The target is a sigma-70 family RNA polymerase sigma factor from unclassified Fulvivirgaceae, possibly just one domain of it.

Target sequence: MQLIGKTKEKYSNEALIAGIKQKDRMILEYIYRQYFPMIIEFVGKNSGTKEDAKDIFHDGLTTIYEKSIREDISLQSSFKTYLYAICKNLWLMVLRRRKTASKIEAKEDFMTTVSSNIEEDIISQQRYKLYRHYFKTLGEDCQKVLTMFFEGISLREIATKMDFSEAYAKKKKFTCQKELISRIEKDKLYTELLVKS

Starting minibinder: MDEDEREEIPFIGIELDQALDKVDFEGVIDALSRLAKINPEAAYKILKHIIKDHLDDDDKDEKKKKEKKRMMKLVKEVFKEAIKKRQ

All structures here came from modelling, and effects on binding were predicted by evaluating those models rather than measured.

The first design carried D17L+I29L. Binder D17 had touched target F150, formed a salt bridge with K173 and hydrogen-bonded to Q177, while binder I29 lay against target I104, F110 and V114. The pair was predicted to be highly damaging. No reliable complex emerged. Leucine cannot make aspartate's polar bonds, but neither mutation could be blamed individually.

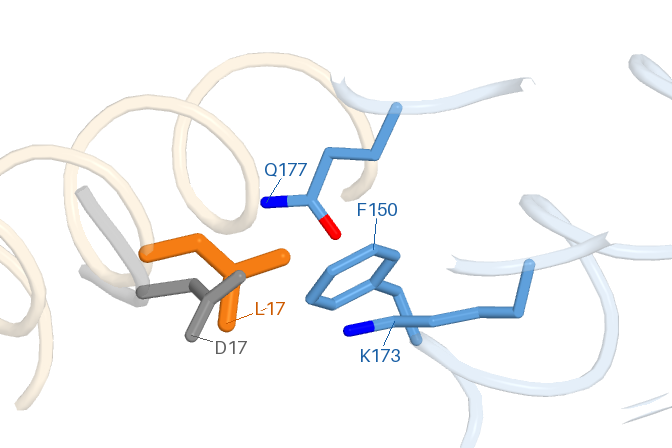
D17L overlaid on the starting pose near F150, K173 and Q177, with the old side chain gray, the new one orange and target residues blue. Dashes in these pictures mark polar contacts in a single prediction; the text follows the consensus of the predictions, so the two can differ.

Q18E changed a residue in the binder's first helix that hydrogen-bonded to target Y131 and touched I181. This design was a better predicted binder and became the current lead. The glutamate stayed beside I181, hydrogen-bonded to target Q177 and formed a salt bridge with K178. Adding a complementary charge at almost the same size probably outweighed the loss of binder D53's bridge to target K173.

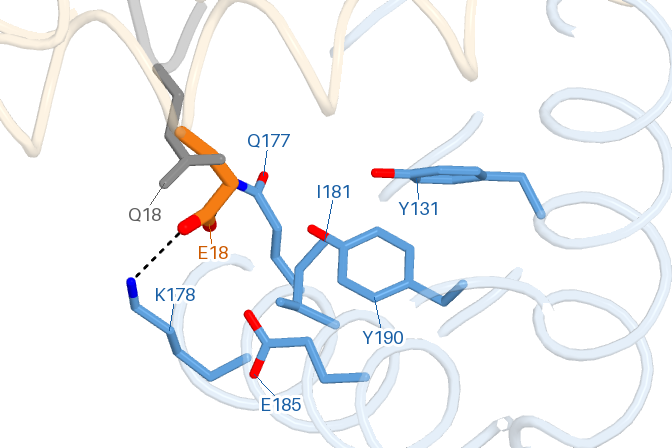
Q18E among target Y131, Q177, K178 and I181.

Earlier in that helix, E8Q neutralized a side chain resting on target Y128. It was predicted to bind better and was carried forward with Q18E. Glutamine kept the tyrosine contact, and binder D53 regained its bridge to target K173, though the local contacts did not explain the gain.

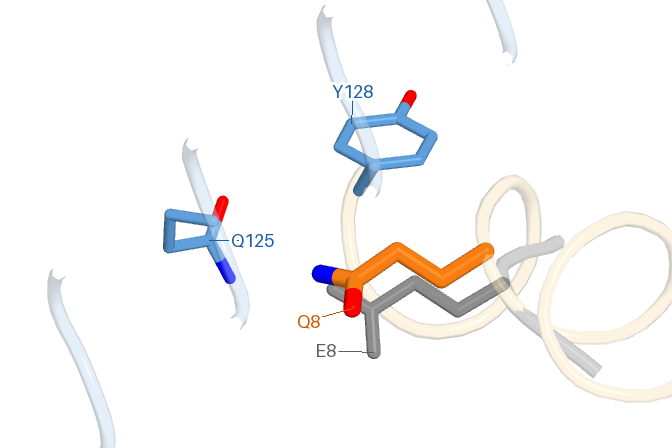
E8Q beside target Q125 and Y128.

G27E+S33R altered the binder's second helix, where G27 had no consistent partner and S33 touched target V114. The result was a much poorer predicted binder. Neither new side chain found a lasting contact, the binder shifted, and its F25 came away from target T100, A101 and I104. Either larger, charged residue might have unseated the helix.

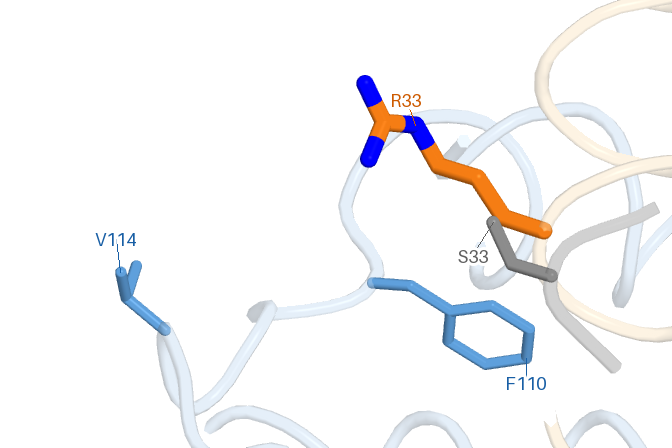
S33R with target F110 and V114.

E15I replaced a binder glutamate that formed a salt bridge with target R127 and leaned on Y131. Binding was predicted to be far worse than for the current lead. Isoleucine reached both residues but could not pair with the arginine's charge, a likely cost. Binder E7 also lost its hydrogen bond to target Y128, and binder F11 parted from target Y131.

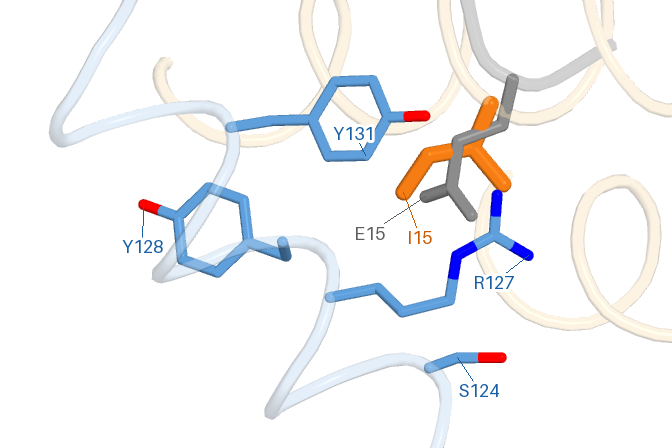
E15I near target S124, R127, Y128 and Y131.

Binder P10, which only grazed target F150, was changed in P10A. The mutation was predicted to be tolerated, with no real gain, and was not kept. Alanine remained just as marginal, and contacts elsewhere came and went, suggesting that the interface depended little on this side chain.

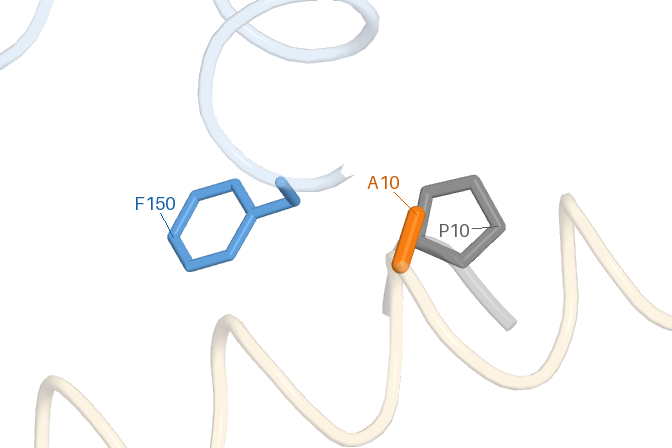
P10A next to target F150.

G27E was then tried alone, at a binder position still lacking a regular partner. It was predicted to bind worse. The glutamate found no partner either, yet the binder moved and its F25 again left target T100, A101 and I104. That displacement therefore did not require S33R. Repulsion from binder D30, one helical turn away, was a possible cause.

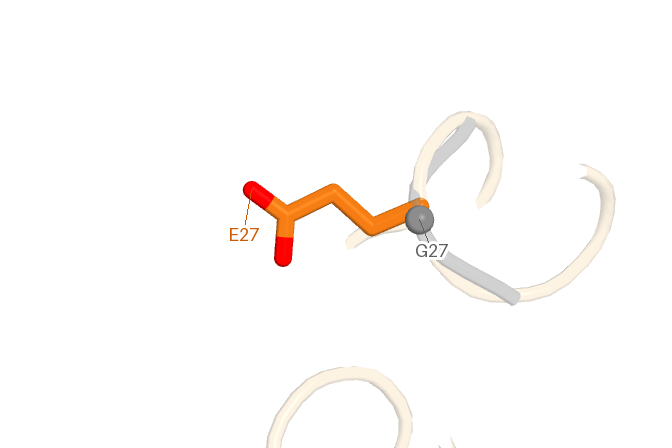
G27E with the old binder overlaid on the new pose and no target residue close enough to draw.

In the binder's third helix, H49Y replaced a histidine that touched target F149 and G152 and hydrogen-bonded to the backbone of F149 and I153. Predicted binding fell sharply. Tyrosine spread across target F149, G152, I153 and S154 but made neither backbone bond. The compact histidine ring probably placed its nitrogens where a tyrosine hydroxyl could not substitute.

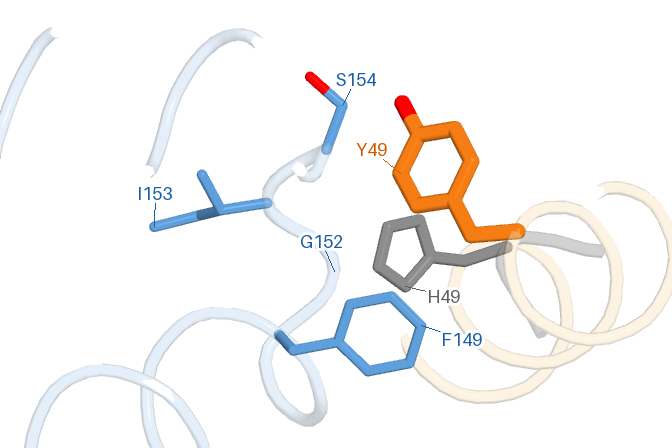
H49Y against target F149, G152, I153 and S154.

E15Q revisited the binder glutamate paired with target R127 and lying against Y131. This design was a poorer predicted binder than the current lead. Glutamine touched both residues without a salt bridge, and binder E18 lost its bridge to target K178. Since the shape was nearly unchanged, the missing charge was the likely reason.

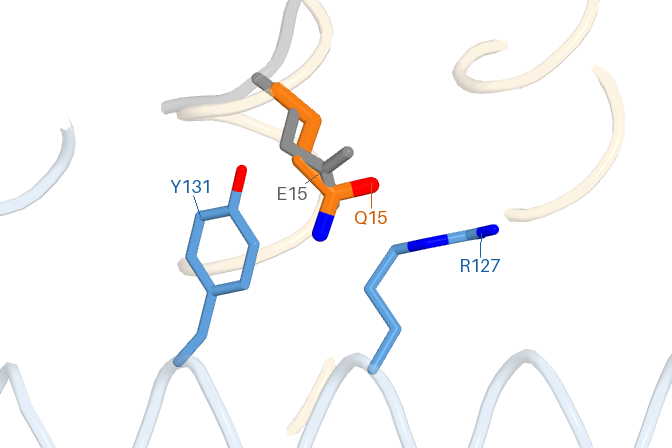
E15Q beside target R127 and Y131.

A82K lengthened a residue in the binder's fourth helix that only brushed target F110 and M111. The design was predicted to bind about equally well and was set aside. Lysine formed a salt bridge with target D109 and touched M111, while binder R86 lost its own M111 contact. The gains and the loss may have cancelled.

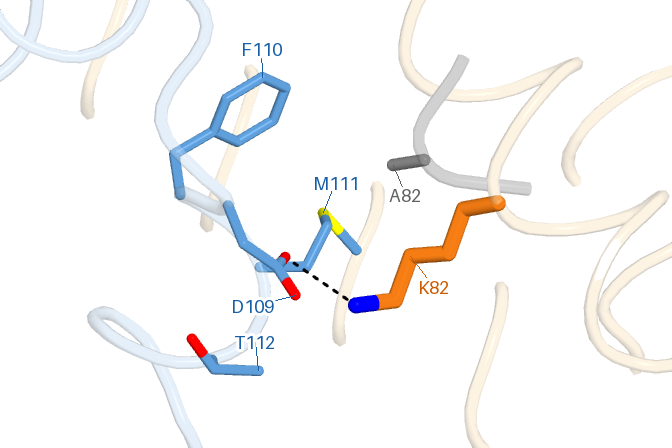
A82K near target D109, F110 and M111.

D30F+I46L changed binder D30, which formed a salt bridge with target R127, and binder I46, which scarcely reached target F150. The combination was predicted to be advantageous and became the current lead, retaining E8Q and Q18E. F30 settled against target I123 and S124, and L46 made fuller contact with F150. Better nonpolar packing plausibly repaid the lost bridge, especially as binder E15 still paired with R127, but the credit could not be divided between the mutations.

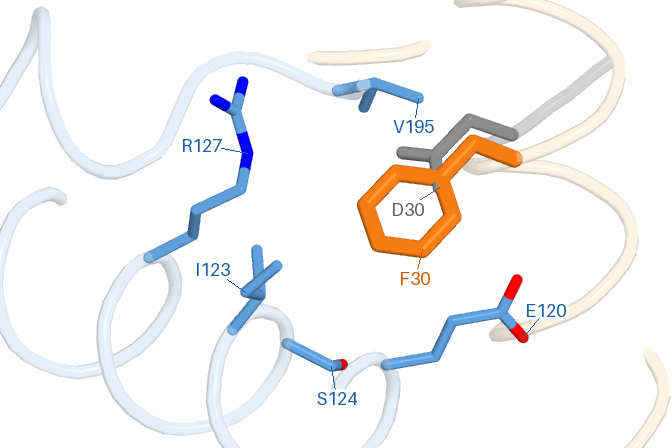
D30F among target E120, I123, S124 and R127.

E15I was repeated in this new background, where binder E15 still engaged target R127 and Y131. It was predicted to bind worse. Isoleucine again offered contact without charge pairing, and binder E7's hydrogen bond to target Y128 disappeared. New salt bridges from binder R34 and E81 to target D121 and K107, respectively, apparently did not compensate.

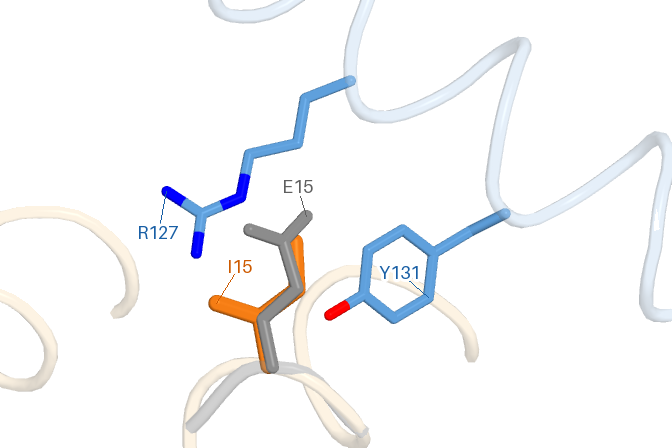
E15I in the D30F+I46L background, with target R127 and Y131.

R34Q replaced a binder arginine that lay against target S124 and hydrogen-bonded to it, while sitting near the like charge of R127. The mutation was predicted to be damaging. The shorter glutamine only skimmed target D121 and S124, and binder F30 slipped off target I123. Arginine's reach and hydrogen bond seemed to be worth more than relief from repulsion.

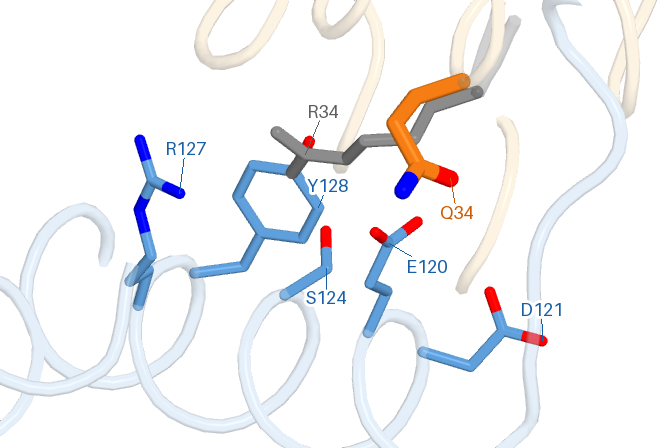
R34Q near target D121, S124 and R127.

G27E returned with phenylalanine now at binder position 30 and G27 still without a stable target contact. This time it was predicted to be neutral, and the current lead stood. The glutamate formed a salt bridge with target R127, and the earlier displacement did not recur. Removing D30 may have freed room for another negative charge near that arginine.

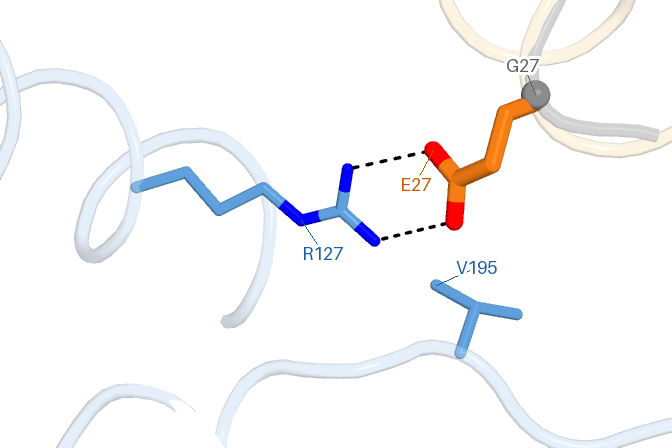
G27E with target R127 and V195.

E7F+I14R altered binder E7, hydrogen-bonded to target Y128, and binder I14, nestled among target Y131, F150, Q177 and L180. This was a far poorer predicted binder. Modelling gave no dependable pose. Forcing a charge into the largely nonpolar site around I14 was a plausible cause, although the lost E7 bond could also have mattered.

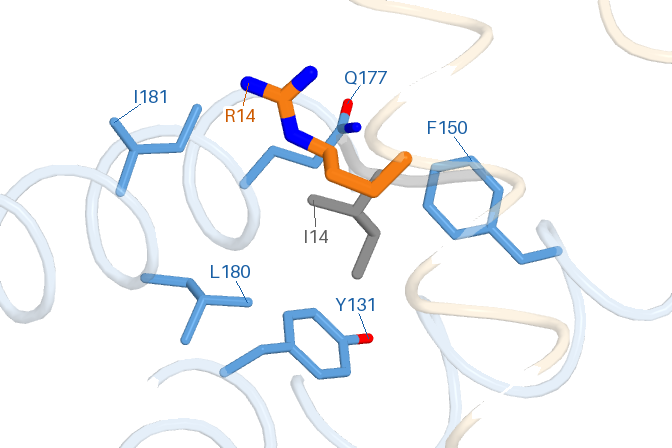
I14R with target Y131, F150, Q177, L180 and I181.

E15W+A82F put aromatic rings in place of binder E15, the partner of target R127 and Y131, and binder A82, which touched target M111. Predicted binding was essentially unchanged, so neither was adopted. W15 covered target S124, R127, Y128 and Y131, while F82 met F110, M111 and V114. Binder E18 took over a salt bridge to R127. That replacement, or the broader packing of either ring, may have offset the loss of E15.

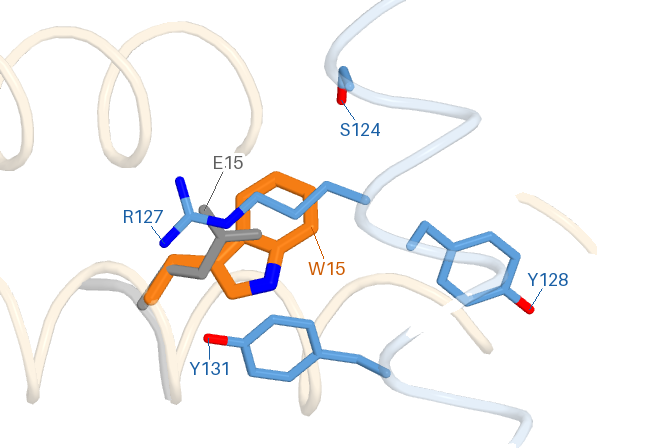
E15W against target S124, R127, Y128 and Y131.

The best design overall carried E8Q+Q18E+D30F+I46L. It had a confidently modelled interface and was predicted to bind far better than the starting design.

Final sequence: MDEDEREQIPFIGIELDEALDKVDFEGVIFALSRLAKINPEAAYKLLKHIIKDHLDDDDKDEKKKKEKKRMMKLVKEVFKEAIKKRQ

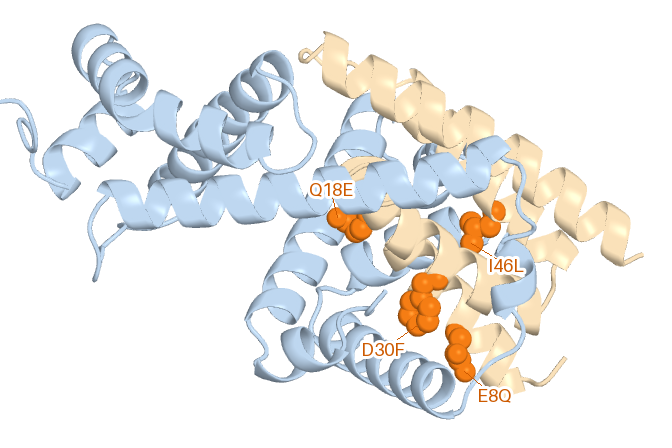
The final complex, with the target pale blue, the binder pale orange and the mutated side chains as orange spheres.

Against this target, the predictions favored nonpolar packing bordered by well-placed polar groups. Binder F11 and I14 lay against the aromatic surface around target Y131, with L46 and I50 on F150. Binder F25, I29, L74, V78 and F79 covered the target's I104 and F110 region, although most of these positions were never varied. F30 beside target I123 and L46 beside F150 were favored as a pair.

Among the binder's polar positions, the predictions preferred glutamate at 15 for target R127 and at 18 for K178, neutral glutamine at 8, histidine at 49 for the F149 backbone, and arginine at 34 for S124. Binder positions 10 and 82 appeared permissive. The changes to avoid were isoleucine or glutamine at 15, tyrosine at 49, glutamine at 34, glutamate at 27 while D30 remained, and the pairs D17L+I29L and E7F+I14R. Extra contacts alone did not ensure better predicted binding, particularly when they displaced an existing polar bond.